# Reviewing a minibinder against an actinomycete cupin protein

The target is a cupin domain-containing protein from Actinomycetes, possibly a single domain of it.

Target sequence: MELLTPSARQLSAYGSSGAELLRAALVQEPQDGFAVDVVRLAARGSIGRHPTPPWQPFLIVSGRSWVSGPSGDRRPLRAGEAAPWAPGEDHASETDEGLTAVVVQCRARSLSDVEVP

Starting minibinder, 84 residues: HRSRLSFLGSSGDPELRRLFRDFMRALRRLFERVARQNPGDDPDEAVQRDLRALVAAARRFQREYDRLSRSGDRRALRRFFSLV

Backbone model:
């Protein structure tokens, strides 16, 4: 994915490895605020375990991830699948061969279409 | 002095609601395109195009939100949103 250059940043928080992040949007609004990130993990890369403050759908665009939530049980996600992390949930992501994902953090539960009058 | 707005609700700014709807549509389009690909295929140009469109839609919302807003407690970022 070419979208992670030139604005991409290395993600070193949470004990992460091989992770780059492009923050596409950050909207600080108390009720409906959201952030949108494009994440790339290199082969054998990971995002270390940490809680999400708001709702955080984690959507796989390419590649595959092992994800784990509060229980620690790992489950596979492949392209076209998502983990719907809820506020406060500890979560971690790993990959064997690399991945690209879209990560949305949102104050409102927002994967549904929002109909606007 | 800017009033708090729920841009998802009926009282929110119409342009922000339109741009949010565009963002959500771009997100759904990307997800549907990826879901139609054969498992194991590398992302093709259409997926890359839809991902670029999603990023652009998110950035358009961000810019309009910033234009309409004179405030934004930038420090609140740490309380509401993580790095990922």
């Amino acid at each position: 994915m070419e979208l992670l250059t030139p604005s991409a940043r290395q993600l070193s928080a949470y004990g992460s490895s091989g992770a780059e992040l492009l923050r596409a949007a950050l909207v600080q609004e108390p009720q409906d605020g959201f952030a949108v990130d494009v994440v790339r993990l290199a082969a054998r890369g990971s995002i270390g375990r940490h809680p999400t403050p708001p709702w955080q759908p984690f959507l796989i665009v390419s590649g595959r991830s092992w994800v784990s939530g509060p229980s620690g049980d790992r489950r596979p996600l492949r392209a076209g699948e998502a983990a719907p992390w809820a506020p406060g949930e500890d979560h971690a992501s790993e990959t064997d061969e690399g991945l690209t994902a879209v990560v949305v953090q949102c104050r409102a539960r927002s994967l549904s279409d929002v109909e606007v009058p | 002095h800017r009033s708090r707005l729920s841009f998802l609700g009926s009282s929110g700014d119409p342009e922000l609601r339109r741009l949010f709807r565009d963002f959500m549509r771009a997100l759904r389009r990307l997800f549907e395109r990826v879901a139609r690909q054969n498992p194991g295929d590398d992302p093709d140009e259409a997926v890359q195009r839809d991902l670029r469109a999603l990023v652009a839609a998110a950035r358009r919302f961000q810019r309009e939100y910033d234009r309409l807003s004179r405030s934004g407690d930038r420090r609140a970022l740490r309380r509401f949103f993580s790095l990922v």

The site is a largely hydrophobic set of strands, including target F34, V36, L59, V61 and V102, bordered by loops. The binder's first two helices cover these strands, while its third helix and tail reach toward target P54, Q105 and R107.

All structures and outcomes here are computed, not measured. Substitutions always refer to the binder, and each trial is compared with the baseline, the best design so far.

## Trial 1: P39→S, L51→A, R75→M

Binder loop residue P39 grazes target R78, L51 in helix 2 rests on target L3, and R75 in helix 3 has no steady partner. The predicted effect is negative, so the baseline stays. A51 still meets target L3, S39 has no stable contact, and M75 brushes target Q28. Lost hydrophobic bulk at 51 may contribute, though it is not tested alone.

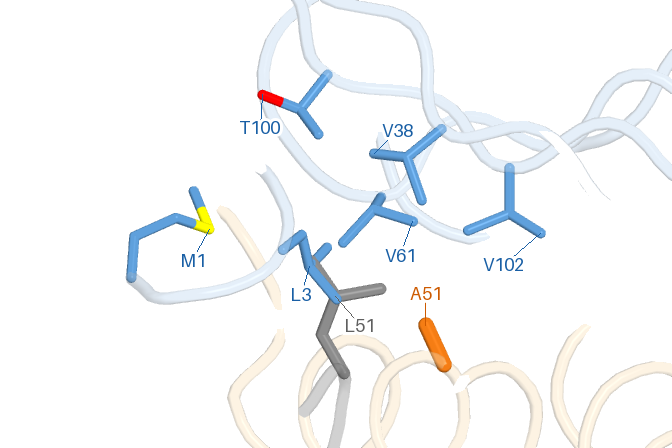
L51→A, with the old side chain gray, the new one orange, and target residues including L3, V38 and V102 blue. Dashes in these pictures mark polar contacts in a single prediction; some don't hold up in repeat predictions, and the text doesn't count them.

## Trial 2: V34→Y, F81→W

Binder V34 in helix 1 contacts target V61, A79 and G80, while the tail's F81 nestles among target L26, F34, P54, R107 and their neighbours. The variant severely underperforms in silico and is dropped. No reliable pose emerges; one or both larger rings may overfill their sites.

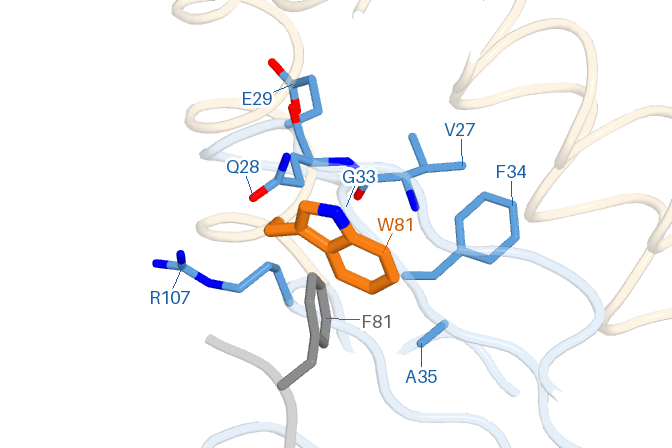
F81→W laid onto the earlier pose, near target G33, F34 and R107.

## Trial 3: L27→Y, R79→D

Binder L27 in helix 1 only skims target L59, V102 and V104, and R79 in helix 3 grazes target P53. The pair outperforms the baseline in silico and is carried forward. Y27 lies firmly against the residues leucine skimmed and reaches target V114, while D79 brushes target Q28. The ring plausibly fills space over the hydrophobic strands, although the charge reversal may also matter.

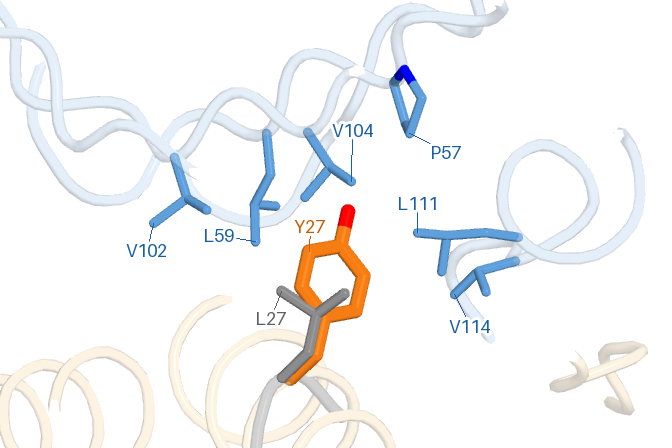
L27→Y beside target L59, V102, V104 and V114.

## Trial 4: M24→L, F31→R, V34→A

Along helix 1, M24 meets target V114, F31 covers target L59, G80, A82 and V116, and V34 contacts target V61 and G80. The predicted effect is positive, and all three substitutions join the baseline.

L24 lightly touches target L111 and E115, R31 lies along target L59, G80 and P117, and A34 fits against target V61 and A79. Binder Q37 gains a hydrogen bond to the backbone of target V61. Alanine may let the helix end settle closer, and arginine may suit a partly exposed rim, but their contributions cannot be separated.

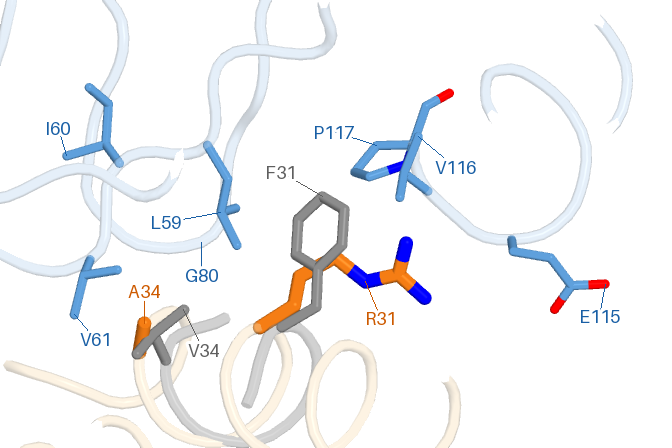
F31→R and V34→A near target L59, V61, G80 and P117.

## Trial 5: R4→F, D41→A, R59→V

Binder loop residues R4 and D41 lack steady contacts, and R59 in helix 2 skims target L22, R23 and A24. The predicted effect is neutral, leaving the baseline in place. In a shifted pose, A41 meets target G98 and its backbone hydrogen-bonds to target S62, while F4 and V59 make only faint contact. Binder F7 and F20 lose packing, perhaps cancelling the gains.

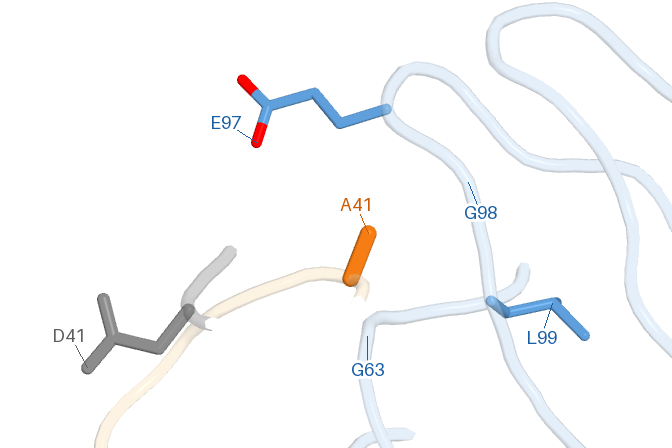
D41→A near target G63 and G98, with the old binder laid onto the new pose.

## Trial 6: R59→V, S82→N, L83→G

Binder R59 skims the strand around target R23; in the tail, S82 grazes that arginine and L83 brushes target L11 and Y14. The variant ties in silico and is not kept. V59 and N82 touch the target lightly. The G83 backbone hydrogen-bonds to target Q105, but binder F81 and V84 lose some packing, suggesting an even trade.

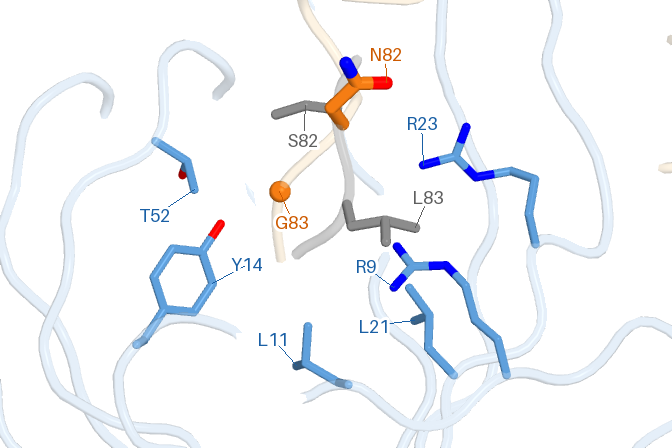
L83→G and S82→N near target R9, L11, Y14 and R23.

## Trial 7: V47→L, Y65→A, S82→N

In helix 2, V47 grazes target V61 and Y65 covers target V27, Q28 and E29; the tail's S82 brushes target R23. Predicted performance is about the same, and the baseline stands. The pose shifts and A65 keeps only slight contact, but L47 engages target M1 and V61, and the N82 backbone hydrogen-bonds to target R9. These gains may mask a cost of removing the ring.

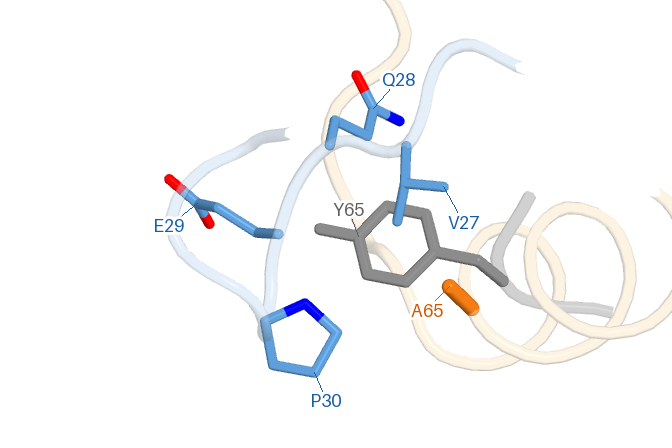
Y65→A beside target V27, Q28 and E29.

## Trial 8: A34→Q, R52→I, F81→Q

Binder A34 sits against target V61 and A79, and R52 in helix 2 has no steady partner. Binder F81 fills its site around target F34 and P54, with a backbone hydrogen bond to target R23. The predicted effect is strongly negative, and the set is discarded. The binder cannot be placed with confidence. Crowding at 34 and loss of the ring at 81 are both plausible causes.

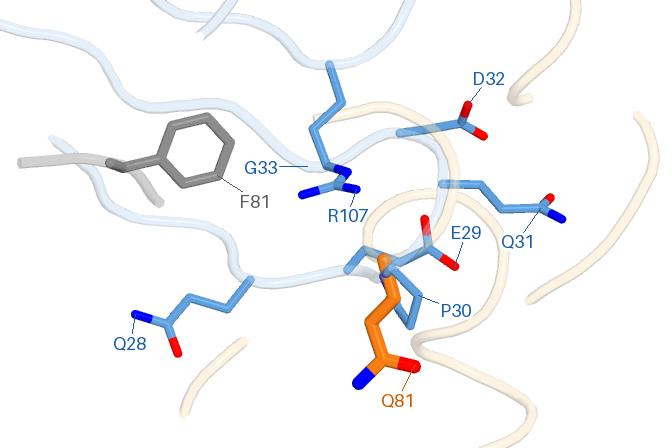
F81→Q laid onto the earlier pose, near target Q28, G33 and R107.

## Trial 9: D73→P, L83→G

D73, in the loop before helix 3, makes no lasting contact, and binder L83 brushes target L11 and Y14. The result is level in silico, so neither substitution is adopted. P73 stays off the interface. G83 again forms a backbone hydrogen bond to target Q105 as binder V84 leaves target V103, probably another balanced exchange.

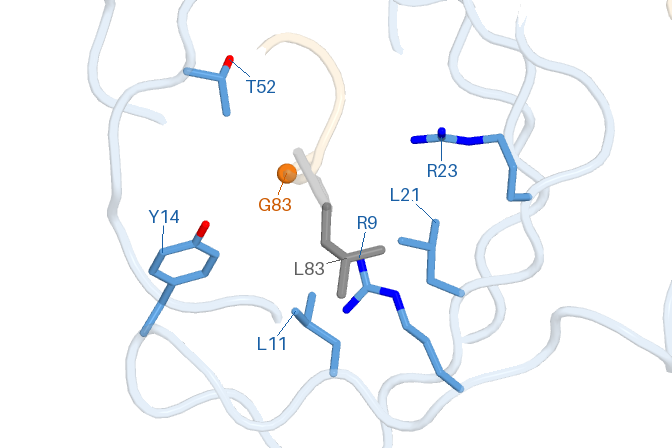
L83→G near target L11, Y14 and L21.

## Trial 10: L51→V, R59→M

In helix 2, L51 contacts target L3 and V38, while R59 skims target L22 through A24. No clear change is predicted, and the baseline holds. V51 keeps only target V38, and M59 settles against target M1 and A24. Valine may retain enough bulk, or methionine may compensate.

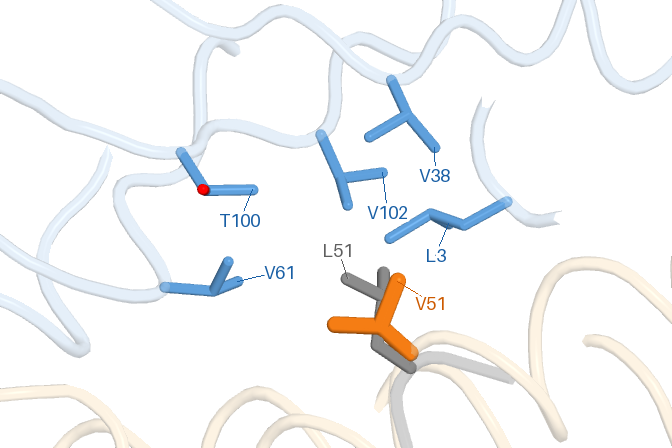
L51→V among target L3, V38 and V102.

## Trial 11: R52→E, R74→K

Binder R52 has no stable contact, and R74, in the loop before helix 3, grazes target Q28. The variant matches the baseline in silico without replacing it. K74 rests more fully on target Q28, while E52 remains free, which probably explains why its charge reversal is tolerated.

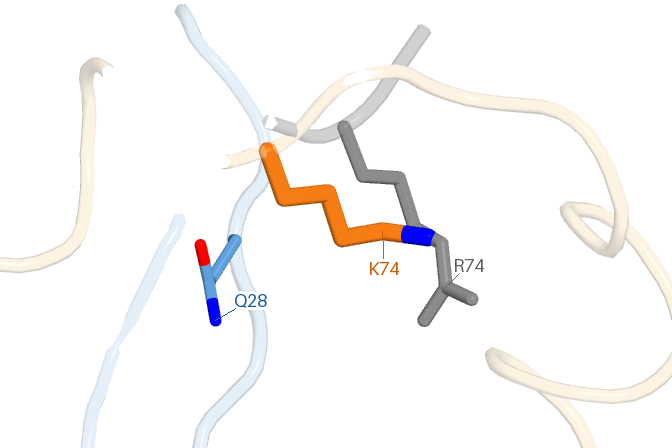
R74→K beside target Q28.

## Trial 12: A35→S, F80→V

A35 in helix 1 brushes target A79 and G80, and F80 in helix 3 lies against target P53, P54 and R107. With a neutral predicted effect, the pair is set aside. Both new residues touch the same partners lightly, suggesting that the ring at 80 adds less than its contacts imply.

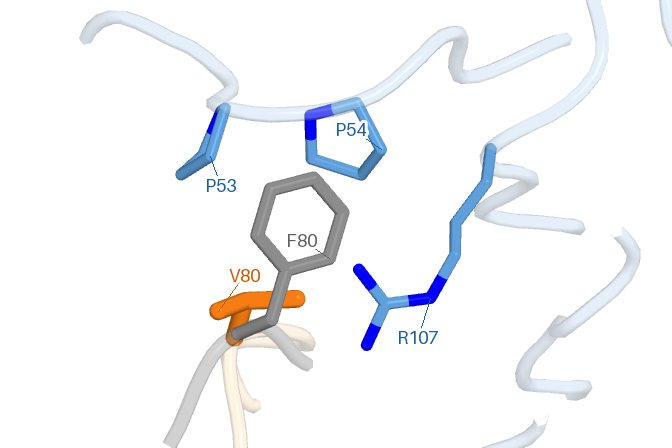
F80→V beside target P53, P54 and R107.

## Trial 13: F23→W, R74→T

F23 in helix 1 sits on target F34 and V36, and binder R74 grazes target Q28. The prediction hardly moves, so the baseline remains. W23 additionally reaches target V104 and L111, and T74 rests on target Q28. There appears to be room for a larger ring, but the contacts do not explain the lack of benefit.

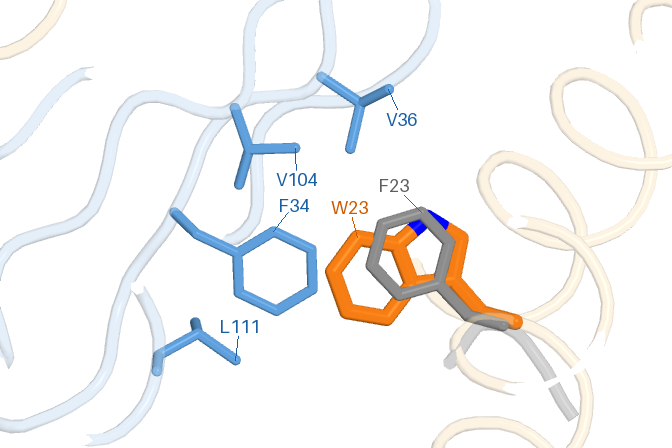
F23→W among target F34, V36, V104 and L111.

## Trial 14: R59→E, V84→A

Binder R59 skims target L22 through A24, while the terminal V84 contacts target V103 and hydrogen-bonds through its backbone to target H50. The variant performs comparably in silico and is not retained. E59 meets target A24, and the A84 backbone bonds to target R9 instead. Binder L83 takes over target V103, so the tail seems able to rearrange.

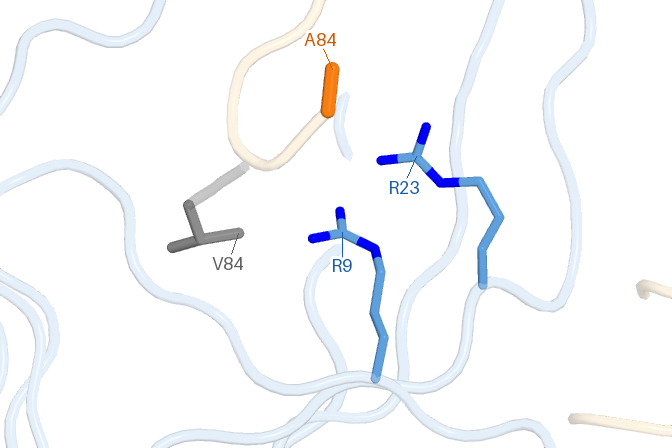
V84→A near target R9 and R23, with the old binder laid onto the new pose.

## Trial 15: A34→Y, Q37→V

Binder A34 fits against target V61 and A79, and Q37, in the following loop, hydrogen-bonds to the backbone of target V61. This pair underperforms in silico by a wide margin and is rejected. Y34 contacts target A79 and G80 but not V61, and V37 has no steady partner. Valine's side chain cannot supply the hydrogen bond, and tyrosine may hold the helix away; either could account for the drop.

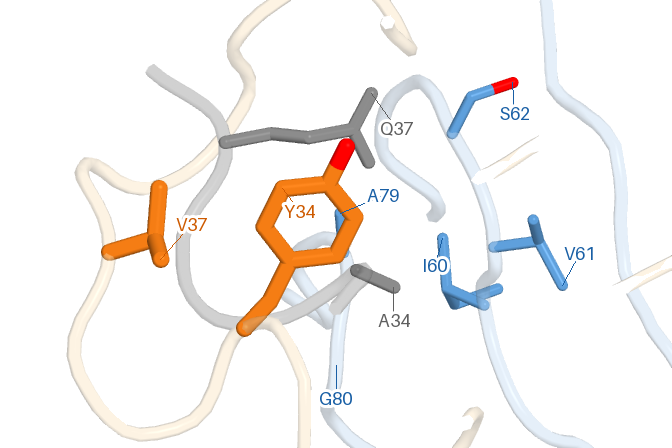
A34→Y and Q37→V near target V61, A79 and G80.

## Trial 16: R52→D, R59→S, L83→A

Binder R52 lacks a regular partner, R59 skims target L22 through A24, and L83 brushes target L11 and Y14. The predicted effect is negligible, and nothing carries forward. D52 stays free, S59 grazes target A24, and A83 rests on target Y14. Long side chains seem unnecessary at these peripheral positions.

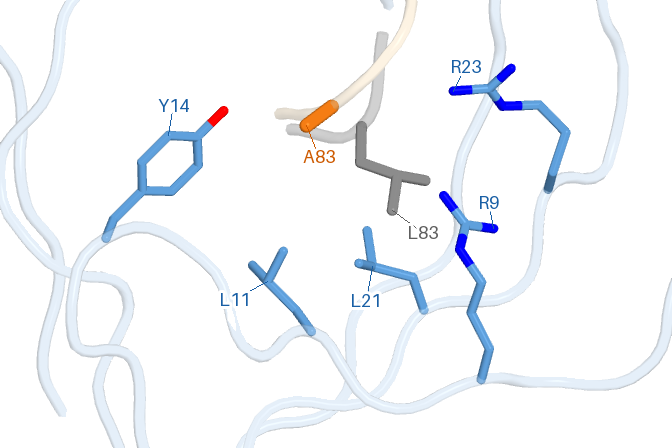
L83→A near target L11, Y14 and L21.

## Trial 17: R52→D, Q62→N

In helix 2, R52 is unengaged, while Q62 lies on target A25 and L26 and hydrogen-bonds to the latter's backbone. The comparison is even in silico, preserving the baseline. D52 finds no partner, and N62 keeps the hydrogen bond as the pose shifts and binder F80 and F81 lose some contacts. The shorter amide apparently serves the same role.

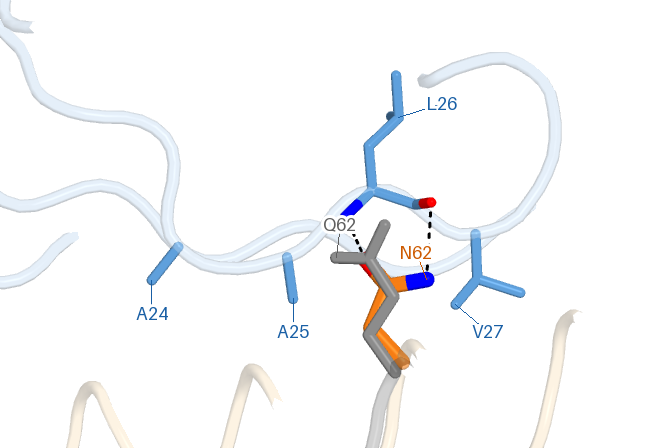
Q62→N beside target A25 and L26.

## Trial 18: R31→Q, L77→M

R31 in helix 1 contacts target L59, G80 and P117, and L77 in helix 3 meets target Q28 and E29. The predicted effect is neutral, and the baseline is kept. Q31 retains target L59 and G80 and hydrogen-bonds to that glycine's backbone, while M77 moves to target P30. A positive charge at 31 therefore looks optional.

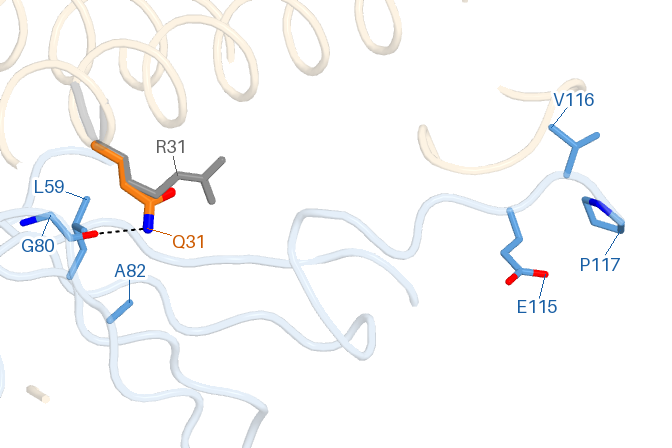
R31→Q near target L59, G80 and P117.

## The resulting design: M24→L, L27→Y, F31→R, V34→A, R79→D

The best design is the trial 4 variant, which includes the substitutions from trial 3. It outperforms the start in silico, and its interface is confidently predicted.

Final sequence: HRSRLSFLGSSGDPELRRLFRDFLRAYRRLRERAARQNPGDDPDEAVQRDLRALVAAARRFQREYDRLSRSGDRRALRDFFSLV

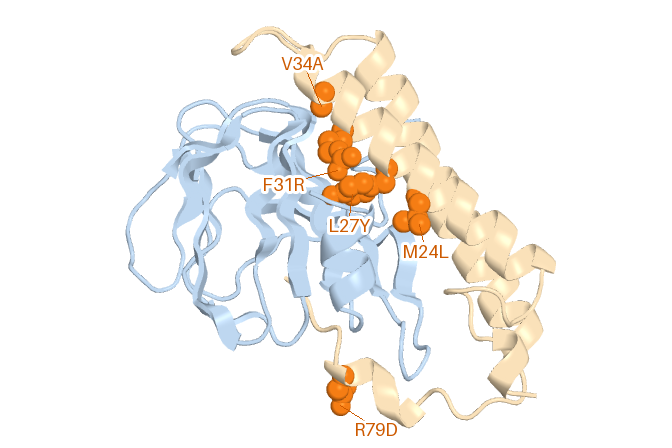
The final complex, with the target pale blue, the binder pale orange, and side chains that differ from the start as orange spheres.

## What this target wants from a binder

The predictions favor a hydrophobic face across the target's strands. Binder F7, F20, F23 and F61 gather around target F34, Y27 covers target L59, V102 and V104, and aliphatic L51 and L54 extend the patch. Alanine at 51 appears only in an underperforming set. At the rim, binder position 31 accepts a long polar side chain, arginine or glutamine. Side-chain amides at 37 and 62 reach target backbone and look worth preserving.

The predictions also favor a small residue at binder 34 and phenylalanine at 81. Every large setback includes tyrosine or glutamine at 34, together with replacement of either F81 or Q37. None of these changes is isolated, so the cautious course is to avoid them all.

Binder positions 52, 59, 74 and 82 to 84 tolerate varied substitutions without a predicted gain, even when contacts are added. They are the likeliest places to adjust charge or solubility while keeping the aromatic core and the close fit at 34 intact.